Substitutions in a helical minibinder against elongation factor P

The target is translation elongation factor P from Actinomycetota, in a sequence that may represent a single domain. Its binding site is a surface of β-strands and adjoining loops.

Target sequence: MRTEARKMQFLYADGTDAHFMDSQTYDQLAVPETALAEALKYIRPNEDVDMLYIDDQPSDVQLPASVELEVTQTEPGVRGDTASGGGNKPATVETGATVNVPLFVNIGDRIKVDTRSGSYMSRA

Starting binder, 66 residues: NSPERRRKRRQLIEALLSMYPKAMAQGKKERAKLIKSMKQFVKGIKDPEAKKTGEEMLAELEAVNQ

Modelled complex:
């Protein structure tokens, strides 16, 4: 079994496949979005990632422990947060993913997200 | 025309803008490799405006690489 990592630039996802370009050879790779559905939540467009190859086949994308993402949609911040369970709200980030964030987070904020759990860590 | 479609168009244009200047800065042999890759990318574009932009960039690159 042979393994290696290749530096790939994420180009875009077309609804069926995620498209990458090898950063050194410029060869393109299409991987089914279903195979990378979780990872795609944390890969910004045009960002380089390490693609793990096993026996010359793309197997997985290796992600850093956290990533900074811009919030593109969420309800406006609210005053008077409650501790009783109203402390979080959904936000859409630049990857299209949904992250639950504290009520003080606004559109345009950059947030740090844990790539393993998908949890909000901090404002960046 | 949706917000999501506009986001995807922007992503395609930004990808082209990442590749085009890189190709222009390369020597002839390396530029040819990137032109080949860009052709494959542009062939897959469904958005008419992004595809036209990519085709225009490719025409310029091919002219330079002759």
């Amino acid at each position: 079994m042979r393994t290696e990592a290749r530096k790939m630039q994420f180009l875009y996802a077309d609804g069926t496949d995620a498209h990458f370009m090898d950063s050194q050879t410029y060869d393109q790779l299409a991987v089914p979005e279903t195979a990378l559905a979780e990872a795609l939540k944390y890969i910004r467009p045009n960002e380089d990632v390490d693609m793990l190859y096993i026996d010359d086949q793309p197997s997985d994308v290796q992600l850093p422990a956290s990533v900074e993402l811009e919030v593109t949609q969420t309800e406006p911040g609210v005053r008077g947060d409650t501790a009783s369970g109203g402390g979080n709200k959904p936000a859409t980030v630049e990857t299209g993913a949904t992250v639950n964030v504290p009520l003080f987070v606004n559109i345009g904020d950059r947030i740090k997200v844990d790539t393993r759990s998908g949890s909000y860590m901090s404002r960046a | 025309n949706s917000p999501e479609r506009r986001r995807k168009r922007r992503q395609l244009i930004e990808a082209l803008l990442s590749m085009y200047p890189k190709a222009m800065a390369q020597g002839k042999k390396e530029r040819a490799k990137l032109i080949k890759s860009m052709k494959q990318f542009v062939k897959g574009i469904k958005d008419p405006e992004a595809k036209k932009t990519g085709e225009e960039m490719l025409a310029e690159l091919e002219a330079v690489n002759q």

All structures and changes in binding described here are computed, not measured.

Initially, binder helix 1 sets Gln11, Leu12 and Met19 against target Pro45, Tyr12 and Met21, respectively, while its Ser18 hydrogen-bonds to target Gln9. On helix 2, Leu34 meets target Met21 and Tyr26, Ser37 hydrogen-bonds to target Gln28 and the Tyr26 backbone, and Phe41 covers target Leu11 and Tyr12. Each design is made from, and compared with, the best so far, called the incumbent. Substitutions always refer to the binder.

Grafting Q11A, L17E, S18A and M38F onto the starting binder loosens its predicted grip. The alanines remove the side chains that meet target Pro45 and Gln9, which may explain the loss. Binder Leu17 has no steady partner and Met38 only grazes target Gln28. The variant cannot be placed reliably and is dropped.

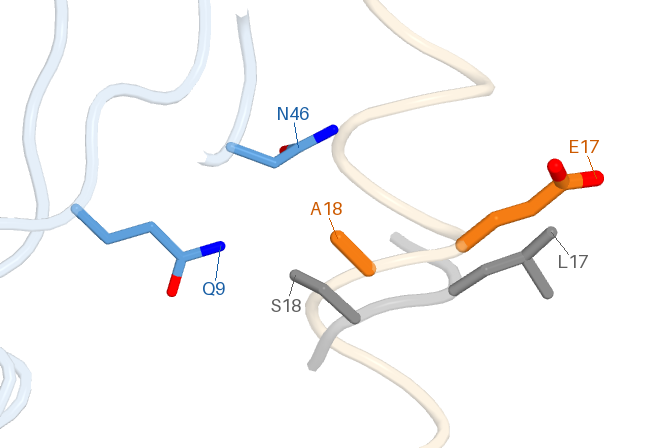
S18A and L17E are shown with target Gln9 and Asn46, with old side chains in gray, new ones in orange and target residues in blue. Each close-up shows one of several predicted models, with close polar atoms joined by dashes; the discussion ignores those that don't recur across predictions.

With E30A and L34F, the modelled association deteriorates. Phenylalanine lies against target Met21 and Tyr26 as leucine does, position 30 still only brushes that tyrosine, and binder Arg7 gains contacts with target Thr95 and Gly96. The contacts do not explain the decline, and the incumbent stays.

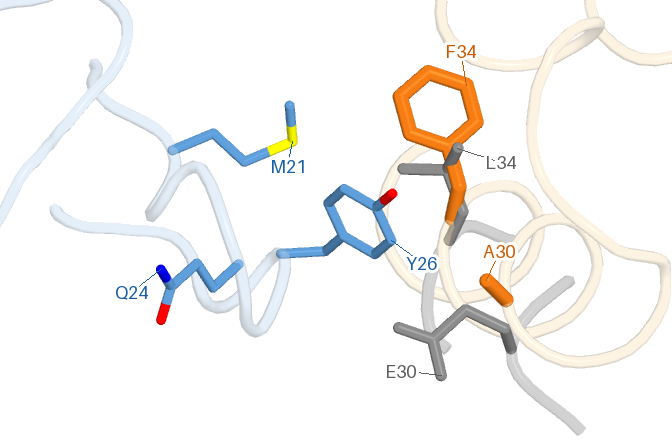
L34F and E30A are shown with target Met21, Gln24 and Tyr26.

For K52R, T53V and G54A, binding is expected to fall. All three lie in helix 3, without steady target contact before or after. Binder Glu14 and Ser18 gain contacts with target Asn46, so the cost may lie within the binder, where β-branched valine is a poor helix former. None is kept.

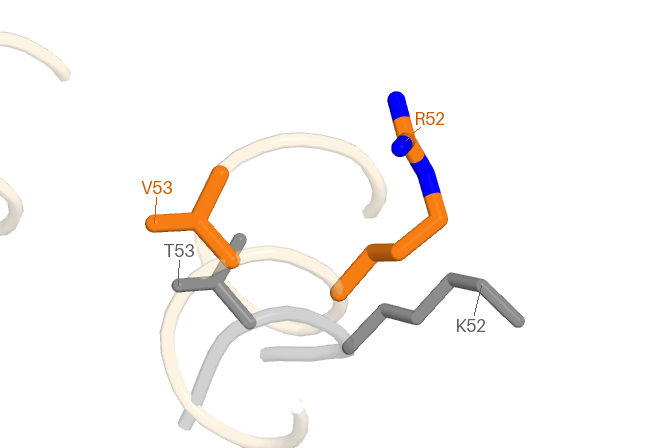
K52R and T53V are shown, with no target residue close enough to draw.

The R7T, Q11A, L12D and A15S variant is predicted to be a far weaker binder than the incumbent, and has no dependable pose. Binder Arg7 and Ala15 start with little target contact, whereas Gln11 rests on target Pro45 and Leu12 on target Tyr12. Putting a charged aspartate where leucine covers an aromatic ring is a plausible cause, though not an isolated one.

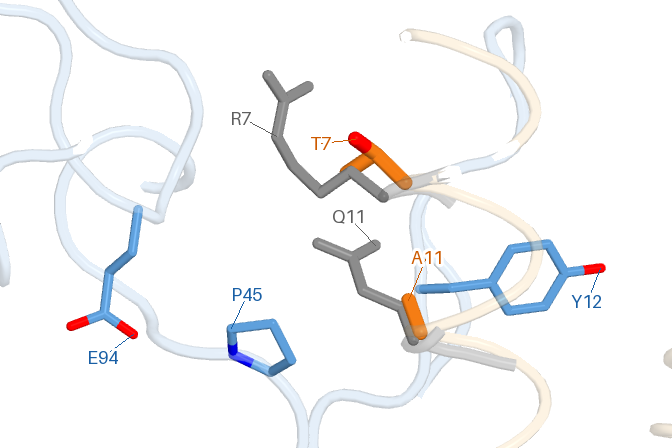
R7T and Q11A, laid onto the incumbent's pose, are shown with target Tyr12, Pro45 and Glu94.

Introducing K8Y and L34R greatly loosens the computed grip, leaving the binder's placement uncertain. Binder Lys8 only skims target Asp14, but Leu34 sits against target Met21 and Tyr26. Arginine there would bring a charge onto a largely nonpolar patch, probably at a cost in desolvation.

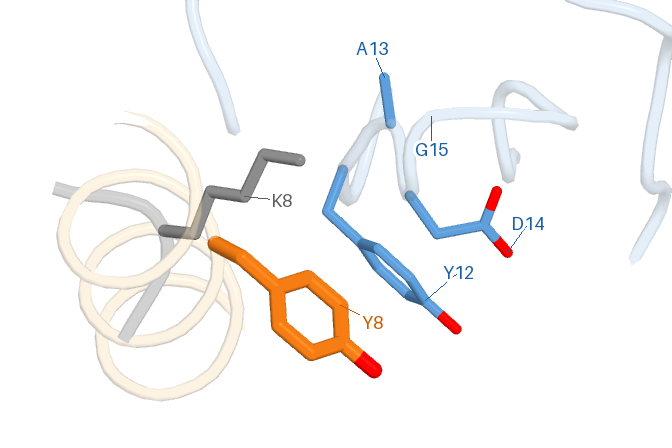
K8Y is shown with target Tyr12, Ala13, Asp14 and Gly15.

With K8L, K22V and F41G, the predicted association deteriorates sharply and no clear pose emerges. The two binder lysines make only marginal contact, with target Asp14 and Gln9. F41G is the likeliest cause, since it removes the ring covering target Leu11 and Tyr12 and puts flexible glycine into helix 2.

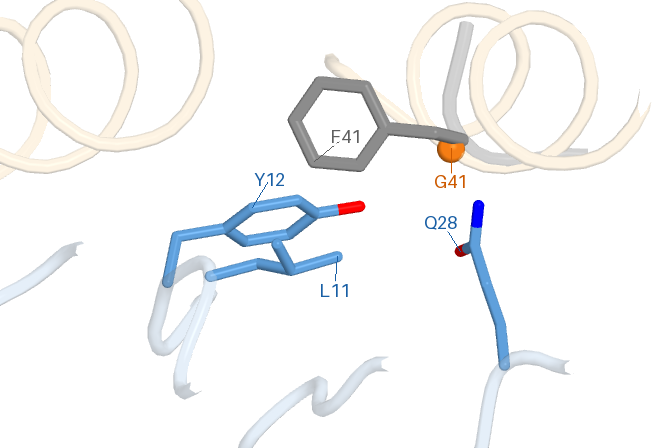
F41G is shown with target Leu11, Tyr12 and Gln28.

For A15T, K22L and F41M, binding is expected to fall steeply, and the new contacts cannot be assigned. Methionine is hydrophobic but may not replace the flat ring against target Leu11 and Tyr12. Threonine may also crowd the spot where binder Ala15 approaches target Leu11 and Asn46, while K22L alters a faint contact with target Gln9.

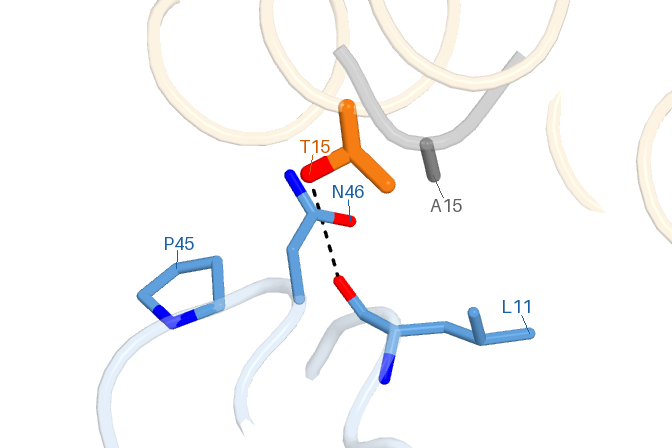
A15T is shown with target Leu11, Pro45 and Asn46.

The Q11V and L34S variant is modelled as a much weaker binder, with no settled position on the target. Valine shortens the side chain that reaches target Pro45, and serine is probably too small and polar to cover target Met21 and Tyr26 as leucine does.

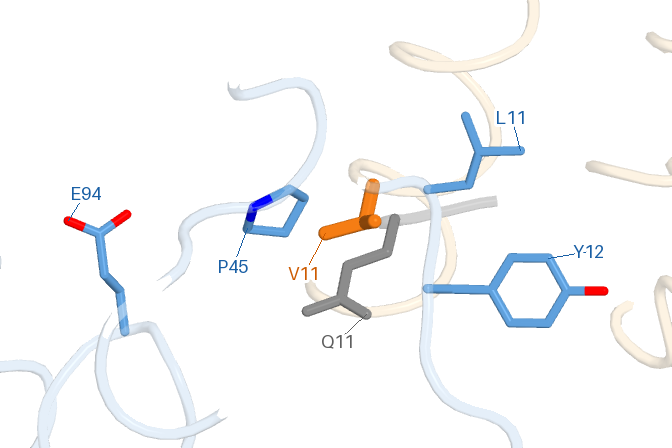
Q11V is shown with target Leu11, Tyr12, Pro45 and Glu94.

Grafting E14S and L34M onto the incumbent loosens its predicted grip and leaves the pose unresolved. Binder Glu14 only grazes target Asn46, so suspicion falls on position 34, where flexible methionine may fit target Met21 and Tyr26 less snugly than leucine.

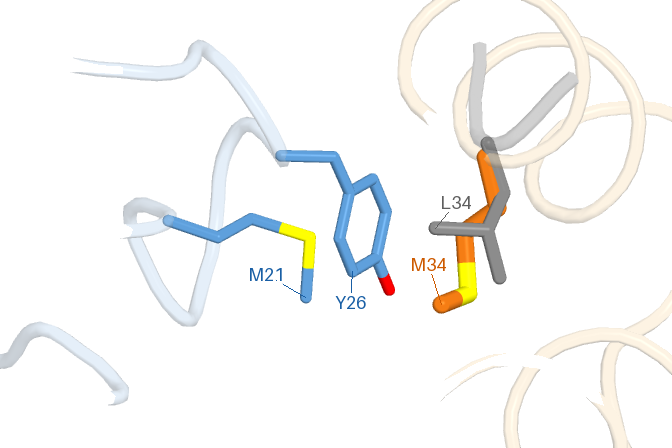
L34M is shown with target Met21 and Tyr26.

With E30Y and L34I, the computed association weakens. Isoleucine keeps the contact with target Tyr26 but loses target Met21, and position 30 gives up its light touch on that tyrosine. Because leucine and isoleucine are isomers, this suggests that shape matters here as well as hydrophobicity. The starting binder remains the incumbent.

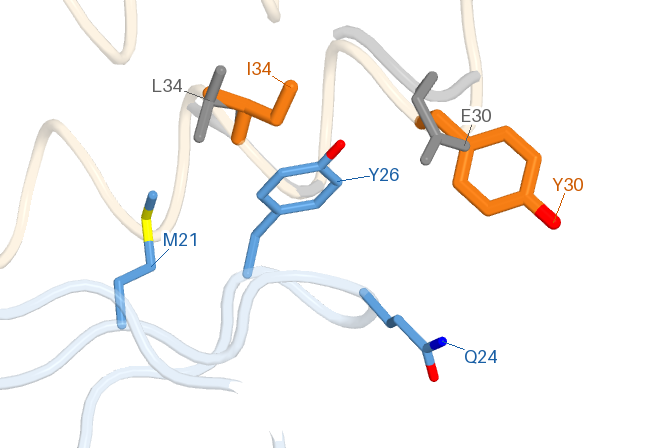
L34I and E30Y are shown with target Met21, Gln24 and Tyr26.

For K8L, M19I and Q40E, binding is expected to rise, and this design becomes the incumbent. Where lysine only skims target Asp14, binder Leu8 lies against both that residue and target Tyr12. Binder Ile19 retains the contact with target Met21, and position 40 stays marginal to target Gln28. Extra nonpolar cover for the tyrosine is the likeliest benefit, although K8L is not tested alone. If so, its companions in the earlier F41G design mask that benefit.

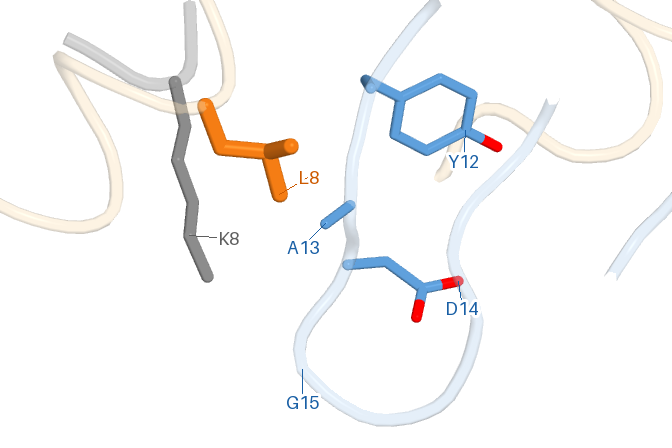
K8L is shown with target Tyr12, Ala13, Asp14 and Gly15.

The E14R, I19V, K22R and E30R variant, set against the new incumbent, is predicted to bind far more weakly and cannot be placed reliably. In the incumbent, Lys22 hydrogen-bonds to target Gln9 and Ile19 rests on target Met21. Arginine may disturb the first contact, and the shorter valine the second. Two charge reversals, beside target Asn46 and Tyr26, could also contribute.

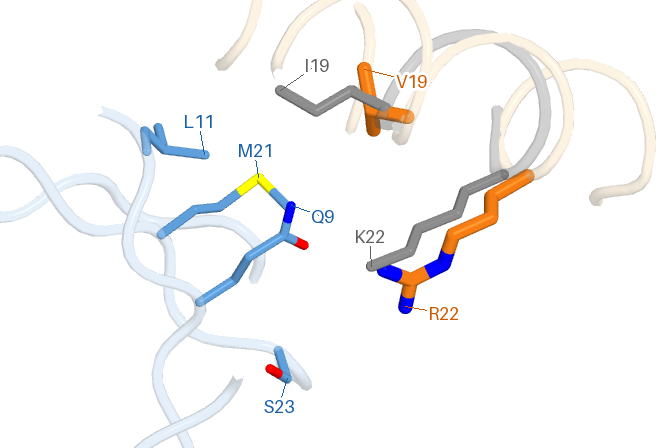
K22R and I19V, laid onto the incumbent's pose, are shown with target Gln9, Leu11, Met21 and Ser23.

Adding N1S, L16A, K33R and G54A improves the modelled grip, and all four are carried forward. Only position 33 contacts the target steadily, lying along Tyr26 before and after, and arginine's flat guanidinium group may suit that ring better. Elsewhere, binder Arg7, Gln11 and Ala15 gain contacts with target Gly96, Phe10 and Asn46, respectively, while binder Phe41 loses target Leu11. The alanines may stabilize their helices, but G54A also appears in the rejected helix 3 design, so credit cannot be assigned.

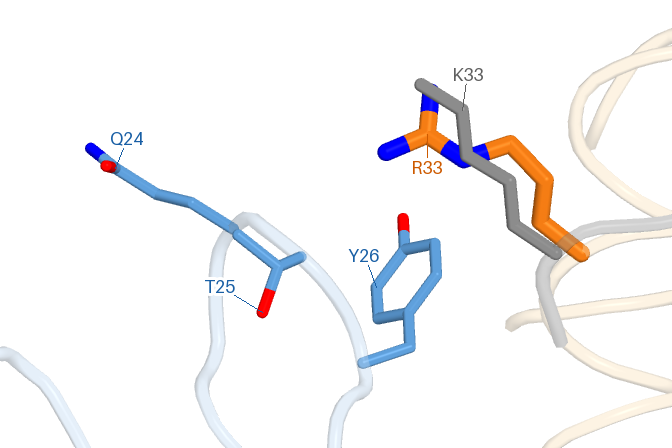
K33R is shown with target Gln24, Thr25 and Tyr26.

With P21A and E49V, the predicted association improves, giving a new incumbent. Neither position has a steady target partner before or after, and binder Arg7, Gln11 and Ala15 lose contacts with target Thr95, Phe10 and Asn46. The contacts therefore do not explain the gain. Replacing proline, which lacks a backbone amide hydrogen, may make helix 1 more regular.

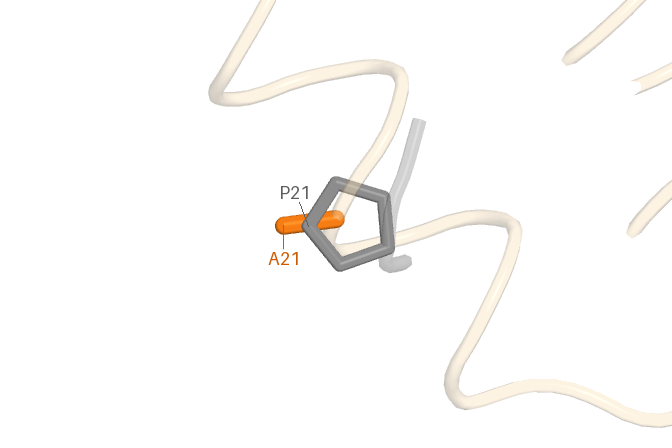
P21A is shown, with no target residue close enough to draw.

For E14M, E30V, R33Y and L34M, binding is expected to drop sharply, and the pose becomes uncertain. In the incumbent, Glu30, Arg33 and Leu34 all lie against target Tyr26. Glu30 also hydrogen-bonds to it, Arg33 to the backbone of target Gln24, and the backbone of binder Glu14 to target Asn46. Replacing three neighbors of the tyrosine at once probably dismantles this cluster.

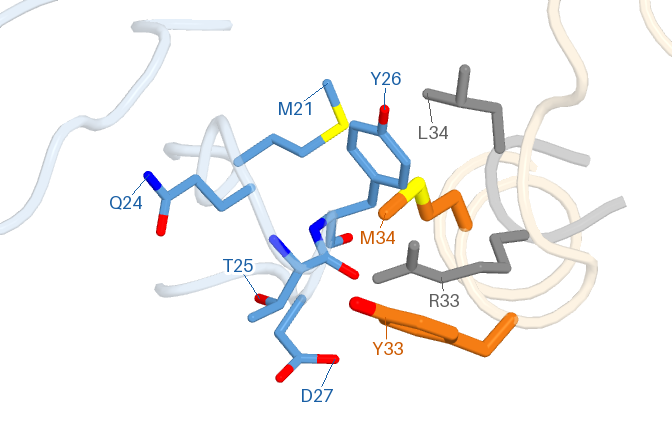
L34M and R33Y, laid onto the incumbent's pose, are shown with target Met21, Gln24, Thr25, Tyr26 and Asp27.

The E4A and L17A variant is computed to bind about as well as the incumbent. Neither helix 1 position engages the target steadily, with either its original side chain or alanine, which fits the lack of effect. The substitutions are not retained.

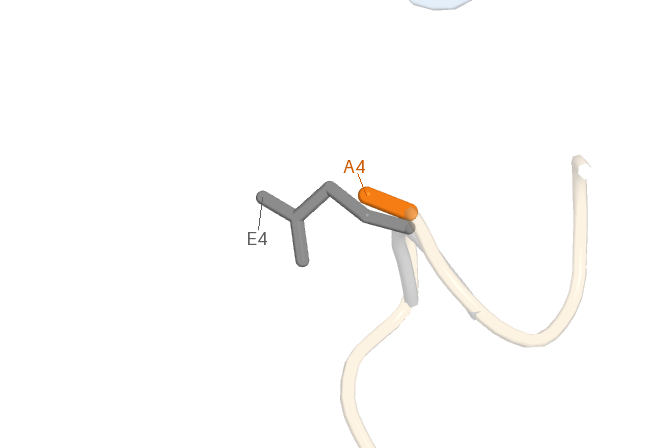
E4A is shown, with no target residue close enough to draw.

The best design overall carries N1S, K8L, L16A, M19I, P21A, K33R, Q40E, E49V and G54A. It has a confidently modelled interface and is predicted to bind far better than the starting binder.

Final sequence: SSPERRRLRRQLIEAALSIYAKAMAQGKKERARLIKSMKEFVKGIKDPVAKKTAEEMLAELEAVNQ

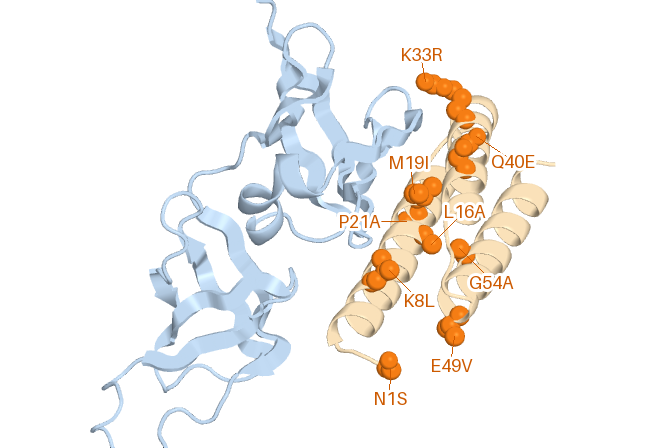
The whole final complex is shown with the target in pale blue, the binder in pale orange and side chains that differ from the start as orange spheres.

The predictions favor a binder that covers target Tyr12, Met21 and Tyr26 with well-fitted side chains. Around target Tyr12, this means nonpolar Leu8, Leu12 and Phe41 on the binder, together with Gln11, which also hydrogen-bonds to the backbone of target Ala13. A small binder Ala15 sits against target Leu11. Binder Ile19, Lys22 and Leu34 cover target Met21, and Leu34 bridges to target Tyr26. Polar binder residues secure the margins: Ser18 bonds to target Gln9, Glu30 to target Tyr26, Arg33 to the target Gln24 backbone, and Ser37 to target Gln28 and the Tyr26 backbone, while Arg10 forms a salt bridge with target Glu70. Helix-friendly alanines away from the interface, as at binder positions 16 and 21, also accompany predicted gains.

Because every design combines substitutions, these preferences are inferences. The most consistent is to keep leucine at binder position 34, since designs with phenylalanine, arginine, serine, methionine or isoleucine there are all predicted to bind more weakly. The predictions also disfavor removing the binder's Phe41 ring, shortening its Gln11, placing a charge at its position 12, or replacing its Glu14 and Glu30.